Shaping a Minibinder Against the Copper Chaperone PCu(A)C

An arginine stands out on a loop of the copper chaperone PCu(A)C from Alphaproteobacteria, offering a positive charge and hydrogen-bond donors close to a hydrophobic isoleucine and leucine. This site was the target of a 77-residue helical minibinder. No experimental data stand behind the structures or binding outcomes described here; all are predictions.

Target sequence: MKITILATALTLWPFFASADVTISDGWARASILASRPAAAYLTLTSNQSDQLVAITTPIAGNVTIHAVETDNDGVSRMVEVDGLDLPSGEPVTLAPGSMHLMLMGLSEKLEEGTYLPLTMTFASGARMEVSLPVLGPGAMGPQEEQP

Starting binder sequence: PPPRSPFAPSSEEEIRELTQYALKILREMGVRLSPREERELYESLRRKIGFYLENTENEDRALREFVRVWLERRRRQ

In the starting model, the binder's first helix lay against the target's Ile32, Leu33 and Ser35. Two binder loops met the target's Arg36, and the beginning of the third helix reached its Ile32, Arg36, Pro137 and Gly138. A script chose the substitutions, all in the binder, and each candidate was built on the best design so far and compared with it.

With methionine in place of Leu53, the takeaway was that predicted binding held steady. This residue, in the loop between the second and third helices, packed against the target's Arg36 and made a backbone hydrogen bond to it both before and after. The two side chains are similar in size and hydrophobicity, which probably made them interchangeable. The starting design was kept.

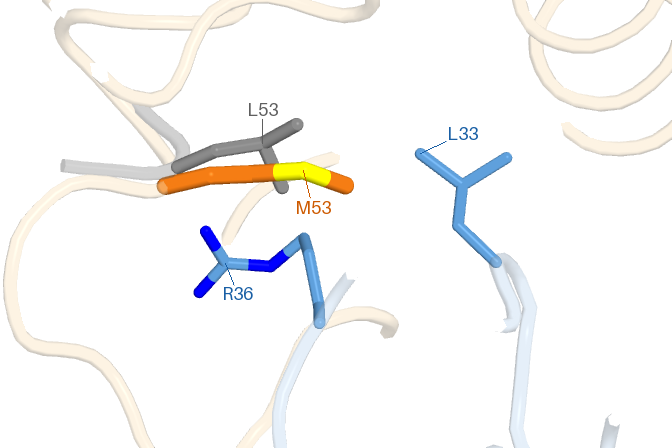
Methionine in place of Leu53 near the target's Leu33 and Arg36, with the old side chain gray, the new one orange and target residues blue. Throughout, dashed lines are the polar contacts of just the one model drawn; the text follows the consensus of the predictions, so the two can differ.

The next candidate had glutamate in place of Leu18, tyrosine in place of Thr56, valine in place of Glu59 and leucine in place of Asp60, and its predicted binding was far weaker. Leu18, in the first helix, had packed on the target's Leu33, and the backbone of loop residue Thr56 had bonded to its Arg36. In the third helix, Glu59 had formed a salt bridge with that arginine and a hydrogen bond to the target's Ile32 backbone, while Asp60 rested on its Pro137 and Gly138. No reliable bound structure emerged to show which change mattered.

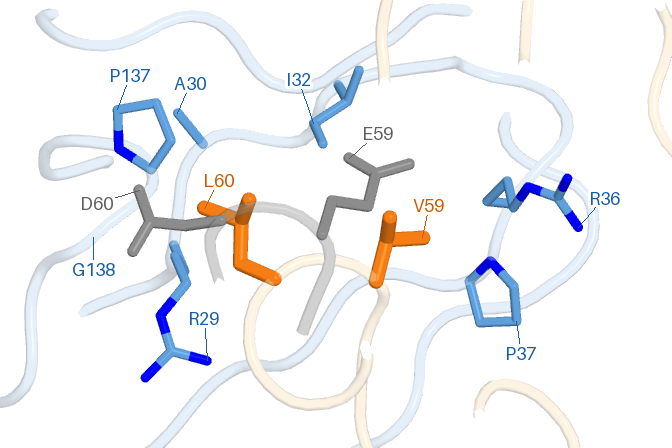
Valine in place of Glu59 and leucine in place of Asp60, with target residues including Ile32, Arg36, Pro137 and Gly138.

Consider alanine in place of Leu53, aspartate in place of Asn58, isoleucine in place of Glu59 and leucine in place of Asp60. Together they hurt predicted binding and left the binder's placement uncertain. Alanine offered less surface to the target's Arg36, and isoleucine could not reproduce the salt bridge of Glu59, although neither was tested alone.

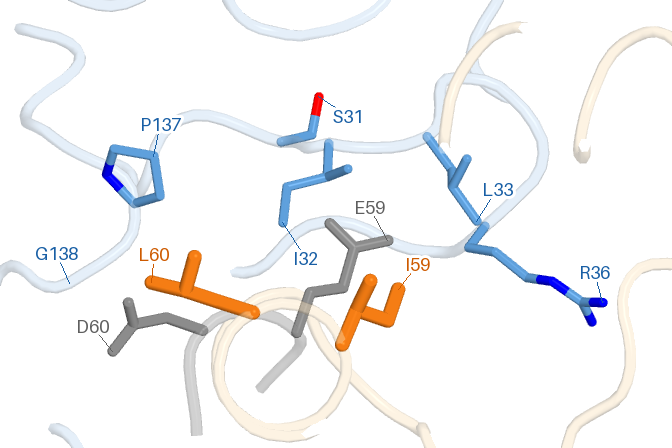
Isoleucine in place of Glu59 and leucine in place of Asp60, near the target's Ile32, Arg36, Pro137 and Gly138.

Leucine in place of Asn58 is worth a look, because it impaired predicted binding. The asparagine, just before the third helix, had only grazed the target's Arg29 and Pro137, and the variant could not be placed with confidence. So little contact does not explain the loss, but asparagine often caps the start of a helix, a role leucine fills poorly.

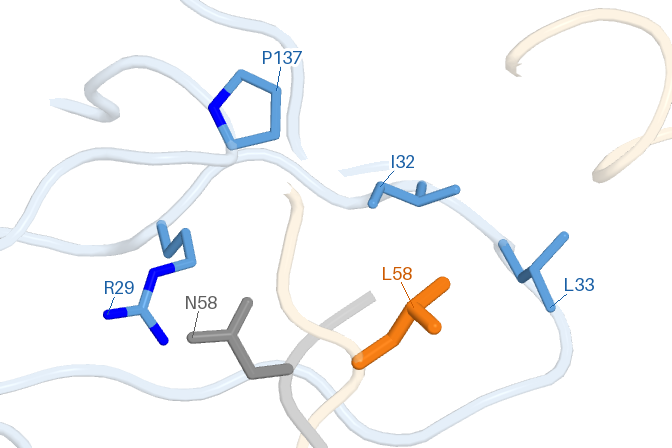
Leucine in place of Asn58, with the target's Arg29, Ile32, Leu33 and Pro137.

Binding was evaluated for tryptophan in place of Leu53, which helped in the prediction. The loop residue gave up its packing and backbone hydrogen bond to the target's Arg36 and settled on Leu33 instead. The binder's Glu57 gained contact with the target's Pro96, while its Glu59 lost its hydrogen bond and packing at Ile32. The broad indole ring may have covered the hydrophobic Leu33 in a way that neither leucine nor methionine could. This became the best design so far.

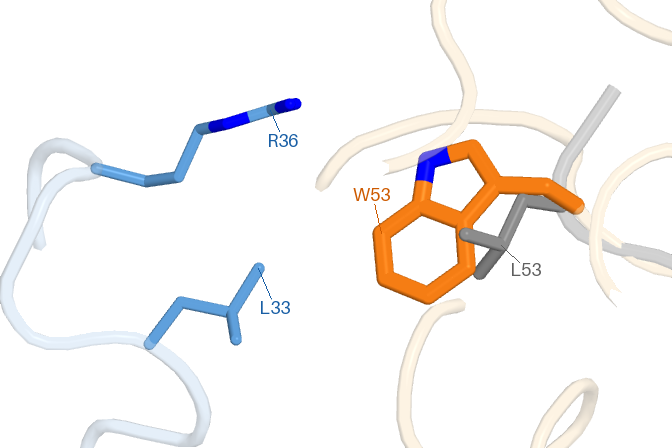
Tryptophan in place of Leu53 beside the target's Leu33 and Arg36, with the old binder laid onto the new pose.

The variant with phenylalanine in place of Leu18, alanine in place of Glu59 and histidine in place of Asp60 was predicted to bind far less tightly. It yielded no dependable arrangement. Glu59 had by now only brushed the target's Ile32, but the other two substitutions put rings where smaller side chains had fitted against its Leu33, Pro137 and Gly138, so crowding was one possible cause.

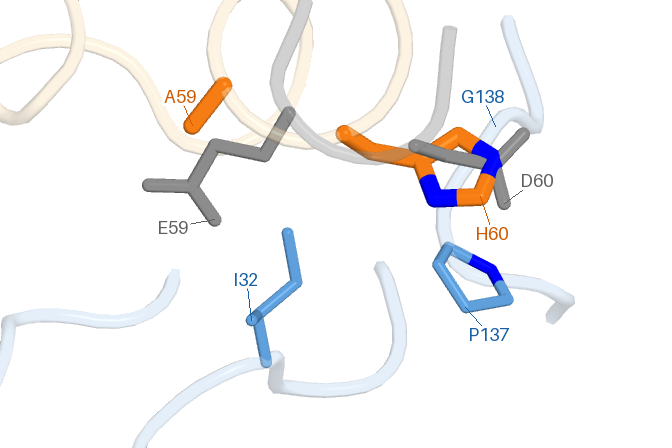
Histidine in place of Asp60 and alanine in place of Glu59, near the target's Ile32, Pro137 and Gly138.

For alanine in place of Phe7, the result was that predicted binding deteriorated. This residue, in the binder's N-terminal loop, kept its backbone hydrogen bond to the target's Arg36, so the contacts did not account for the decline. The ring may have helped hold the loop in shape.

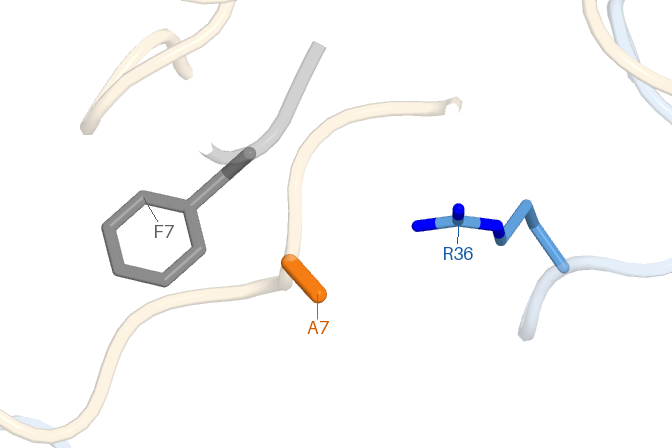
Alanine in place of Phe7, beside the target's Arg36.

Glutamate in place of Leu18 was assessed on its own, and its computed binding was weaker than that of the best design so far. The glutamate still touched the target's Leu33 and added a salt bridge to Arg36. The binder shifted, gaining a hydrogen bond from Ser10 to that arginine and packing between Glu59 and the target's Ile32, but losing the backbone bond from Phe7. The new ion pair apparently did not repay the cost of putting a charge against a hydrophobic side chain.

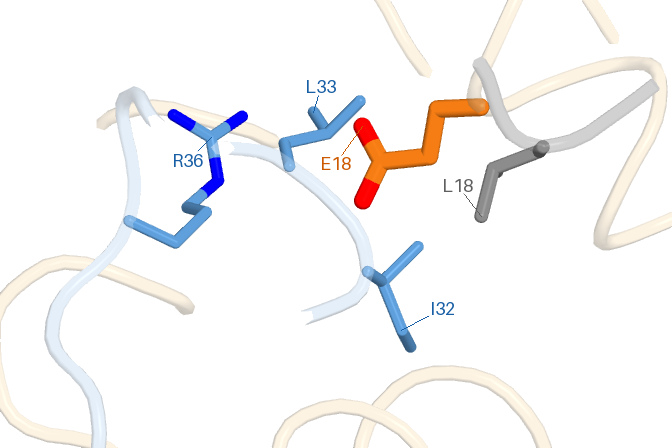
Glutamate in place of Leu18, with the target's Ile32, Leu33 and Arg36.

Now take glycine in place of Ala8, phenylalanine in place of Ser10 and lysine in place of Arg74. This combination helped predicted binding. In the N-terminal loop, Ser10 had made no lasting contact, whereas Phe10 packed on the target's Leu33 and Arg36. An aromatic ring suits both a leucine and the flat, charged end of an arginine, making Phe10 the likeliest contributor, though it was not isolated. Gly8 lost a faint touch on Arg36, and position 74, in the third helix, stayed off the interface. The binder's Pro9 gained a backbone hydrogen bond to Arg36 and its Glu14 packed on the target's Ser35, while its Glu57 left Pro96. All three substitutions were carried forward.

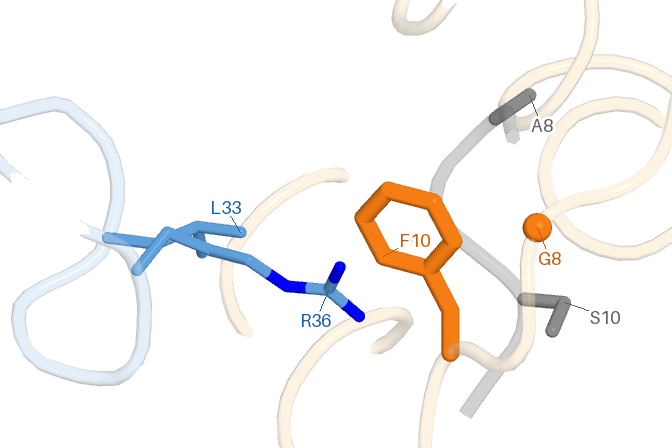
Phenylalanine in place of Ser10 and glycine in place of Ala8, near the target's Leu33 and Arg36.

Tyrosine in place of Gly50, alanine in place of Asn55 and valine in place of Leu63 merit attention, because together they severely impaired predicted binding. No trustworthy complex was obtained. Only Leu63, in the third helix, had steadily touched the target, at Ile32. The shorter valine may have fallen short of it, or a bulky tyrosine in the second helix may have disturbed the binder's fold.

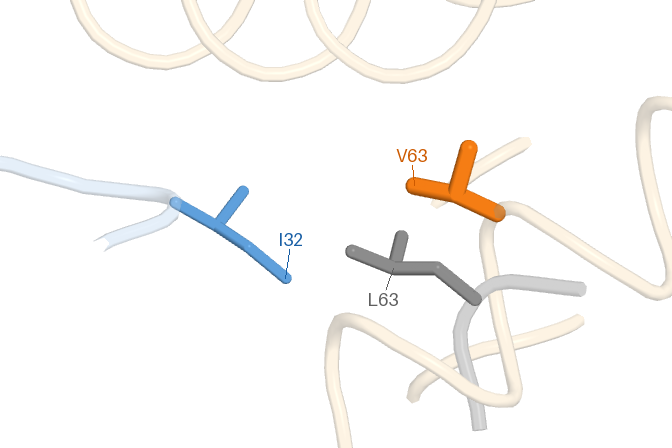
Valine in place of Leu63, beside the target's Ile32.

Binding was next computed for tyrosine in place of Glu14, phenylalanine in place of Leu18 and proline in place of Glu59, which hurt it greatly. Glu14, in the first helix, had packed on the target's Leu33 and Ser35, hydrogen-bonded to Ser35 and formed a salt bridge with Arg36. Tyrosine lacks the charge for that bridge, although with three changes and no convincing pose the cause remained open.

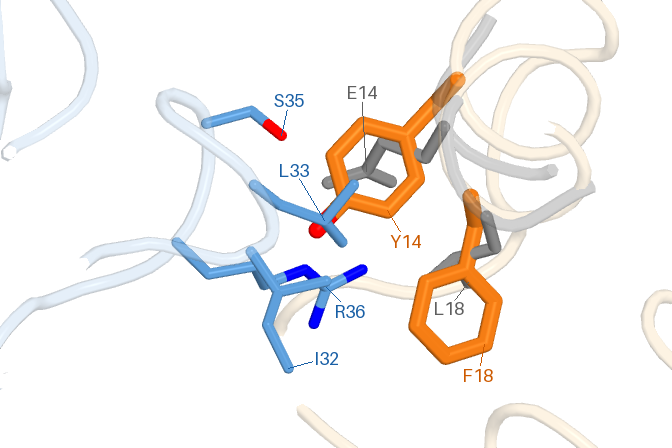
Tyrosine in place of Glu14 and phenylalanine in place of Leu18 near the target's Ile32, Leu33, Ser35 and Arg36, with the variant laid onto the earlier design's pose.

A candidate with tryptophan in place of Glu14, methionine in place of Trp53, isoleucine in place of Glu59 and isoleucine in place of Arg61 was expected to bind far less tightly. Its position on the target was unresolved. It lacked both the carboxylate of Glu14 and the ring of Trp53, which by then lay against the target's Ile32, Leu33 and Arg36. Those losses probably mattered more than the two in the third helix, where Glu59 and Arg61 had merely skimmed the target's Ile32 and Met140, respectively.

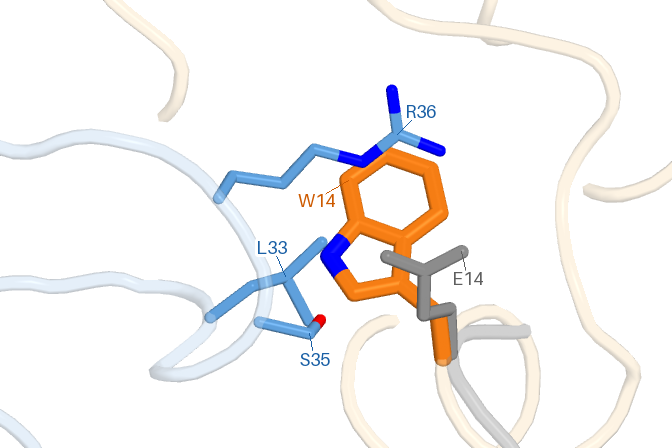
Tryptophan in place of Glu14 near the target's Leu33, Ser35 and Arg36, with the variant laid onto the earlier design's pose.

With proline in place of Phe10, glycine in place of Lys48 and aspartate in place of Glu57, predicted binding deteriorated sharply. Pro10 left the target's Leu33 and scarcely reached Arg36, while the binder's Glu14 and Leu63 lost their packing on Ser35 and Ile32, respectively. Asp57 kept the backbone hydrogen bond that Glu57 had made to the target's Arg29. Losing the ring was a plausible cause, but glycine could also have loosened the second helix without touching the target.

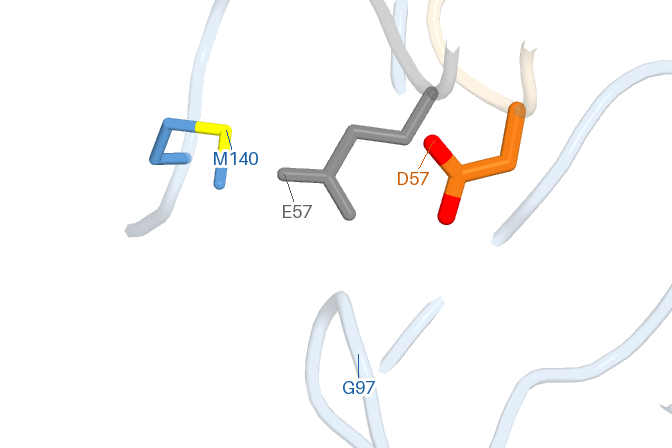
Aspartate in place of Glu57, with the target's Gly97 and Met140.

Another candidate carried serine in place of Phe10, lysine in place of Glu17, aspartate in place of Glu57 and asparagine in place of Arg61, and its modelled binding was weaker. Ser10 and Asn61 made no stable contact, while Lys17 in the first helix still packed on the target's Leu33. As the binder shifted, Asp57 gained hydrogen bonds to the target's Tyr41 and packing on Tyr41 and His100, and Glu59 paired with Arg36. However, the binder's Pro9 and Glu14 lost their bonds to that arginine. The gains seemingly could not offset the weakened hold around position 10.

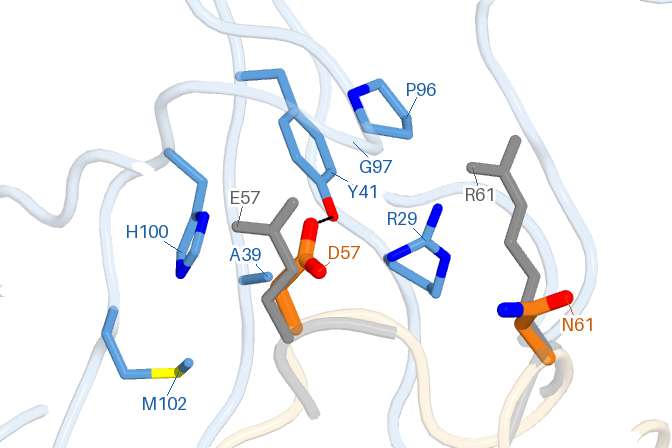
Aspartate in place of Glu57 and asparagine in place of Arg61 near target residues including Arg29, Tyr41 and His100, with the old binder laid onto the new pose.

Turn to glutamine in place of Leu18, alanine in place of Asn58 and asparagine in place of Arg61. They greatly hurt predicted binding, leaving no credible pose. Glutamine brought a polar group to the residue that had packed on the target's Leu33, and alanine removed the amide with which Asn58 had come to bond to the backbone of the target's Gly138. Either could have contributed.

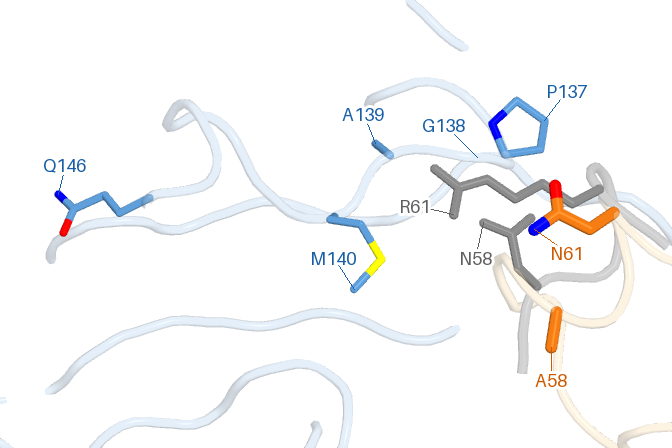
Alanine in place of Asn58 and asparagine in place of Arg61, near the target's Pro137, Gly138, Ala139 and Met140.

Valine in place of Glu14, phenylalanine in place of Tyr21, aspartate in place of Glu59 and histidine in place of Arg61 deserve a look, because they strongly impaired predicted binding. Val14 made only glancing contact with the target's Leu33 and Ser35. The binder's Phe10 came away from Leu33 and Arg36, and Pro9 lost its backbone bond. In the first helix, Phe21 preserved the tyrosine's packing on the target's Ile32, while His61 lost touch with the target. Asp59 gained a salt bridge to Arg36, and Glu57 reached the target's Tyr41, Pro96 and His100, without rescuing the design. This suggested that Glu14 helped seat the neighboring binder loop.

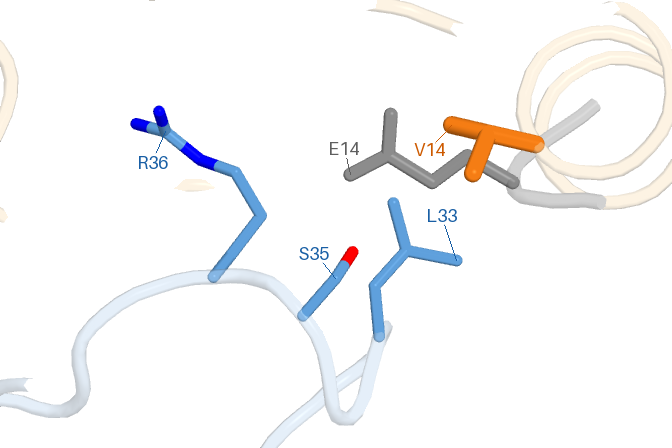
Valine in place of Glu14, with the target's Leu33, Ser35 and Arg36.

Binding was evaluated for valine in place of Glu14, arginine in place of Glu17, leucine in place of Glu57 and phenylalanine in place of Asp60, which together weakened it greatly in the prediction. The model could not settle on a complex. Every substitution removed a negative charge, including the partner of the target's Arg36, and a bulky ring replaced the short side chain beside its Pro137 and Gly138. Their separate effects could not be distinguished.

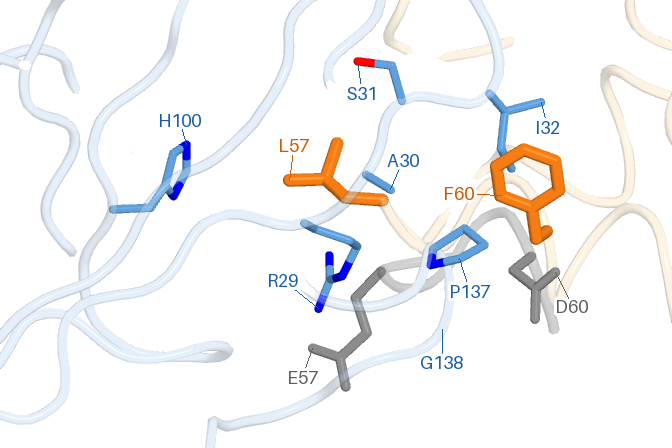
Leucine in place of Glu57 and phenylalanine in place of Asp60 near target residues including Arg29, His100, Pro137 and Gly138, with the variant laid onto the earlier design's pose.

The variant with tyrosine in place of Pro9, methionine in place of Phe10 and valine in place of Glu14 was predicted to bind far less tightly, and its placement was unreliable. All three original residues had engaged the target's Arg36, through a backbone hydrogen bond, aromatic packing and a salt bridge, respectively. Changing them at once probably dismantled the pocket around it.

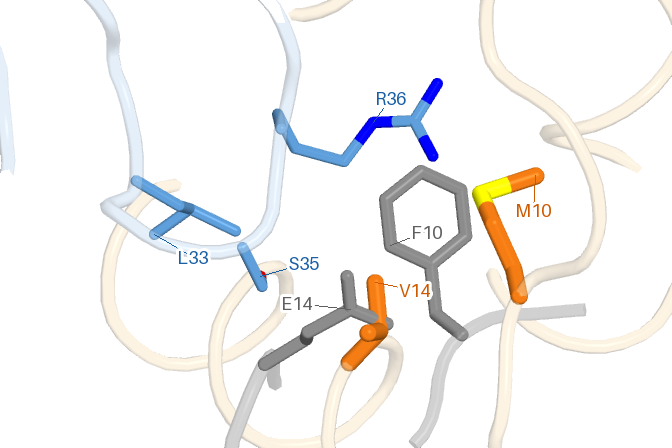
Valine in place of Glu14 and methionine in place of Phe10, near the target's Leu33, Ser35 and Arg36.

With isoleucine in place of Glu17, aspartate in place of Glu54, alanine in place of Asn55 and leucine in place of Glu57, the takeaway was that predicted binding improved. Ile17 kept the packing on the target's Leu33 with a better-matched, nonpolar side chain, and Asp54 remained off the interface. The binder shifted, and Ala55, previously without a steady contact, packed on the target's Val68 and Met78. Leu57 exchanged a backbone bond to the target's Arg29 for packing on its Pro37, Ala39 and His100. The binder's Thr56 took over the Arg29 bond and its Glu59 regained the hydrogen bond and packing at Ile32, although Trp53 left Ile32 and Arg36, and Leu63 left Ile32.

Hydrophobic contact with the target's strands offered a reasonable explanation, but no single substitution could claim the gain. Ala55 and Leu57 had each appeared in a much poorer candidate, showing how a combination can obscure its parts. All four substitutions were kept.

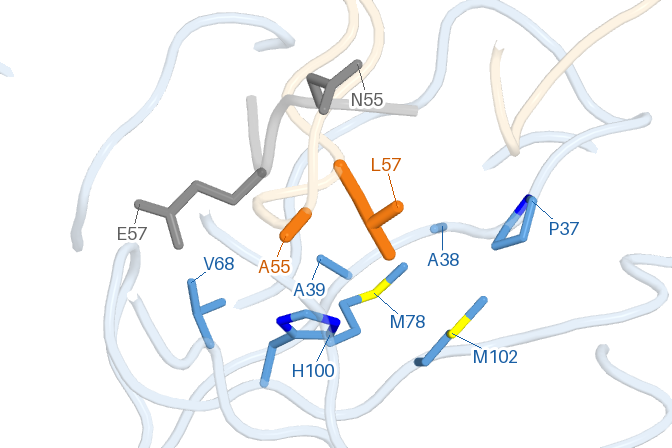
Leucine in place of Glu57 and alanine in place of Asn55 near the target's Pro37, Ala39, Val68, Met78 and His100, with the old binder laid onto the new pose.

That candidate was the best overall, with a confidently modelled interface and far stronger predicted binding than the start. Its new residues were Gly8, Phe10, Ile17, Trp53, Asp54, Ala55, Leu57 and Lys74.

Final binder sequence: PPPRSPFGPFSEEEIRILTQYALKILREMGVRLSPREERELYESLRRKIGFYWDATLNEDRALREFVRVWLERKRRQ

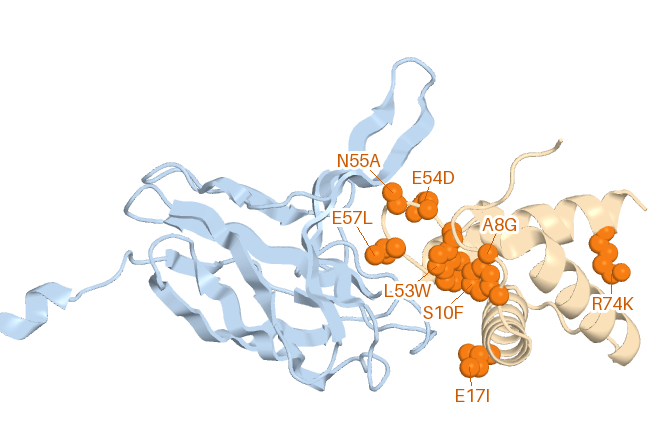
The whole final complex, with the target pale blue, the binder pale orange and the side chains that differ from the start as orange spheres.

For this target, the predictions favor a hydrophobic cluster around its Leu33, built from aromatic rings at binder positions 10 and 53 and aliphatic side chains at 17 and 18, with Tyr21 covering the target's Ile32. They favor holding its Arg36 with the binder's Glu14, the ring of Phe10 and the backbone at positions 7 and 9. On the target's strands, they favor alanine at binder position 55 and leucine at 57, with Thr56 supplying backbone hydrogen bonds to Arg29 and Tyr41. The binder's Asn58, Glu59 and Asp60 complete the interface, with Glu59 bonding to the backbone of the target's Ile32 and Leu33, and Asp60 resting on its Pro137 and Gly138.

The predictions argue against alanine at binder position 7, glutamate at 18 and leucine at 58, each of which cost binding on its own. Replacing Phe10, Glu14, Glu59 or Asp60 also looked unfavorable, though only in combinations. An added salt bridge to the target's Arg36 did not pay off when it came at the expense of the existing contacts around that residue.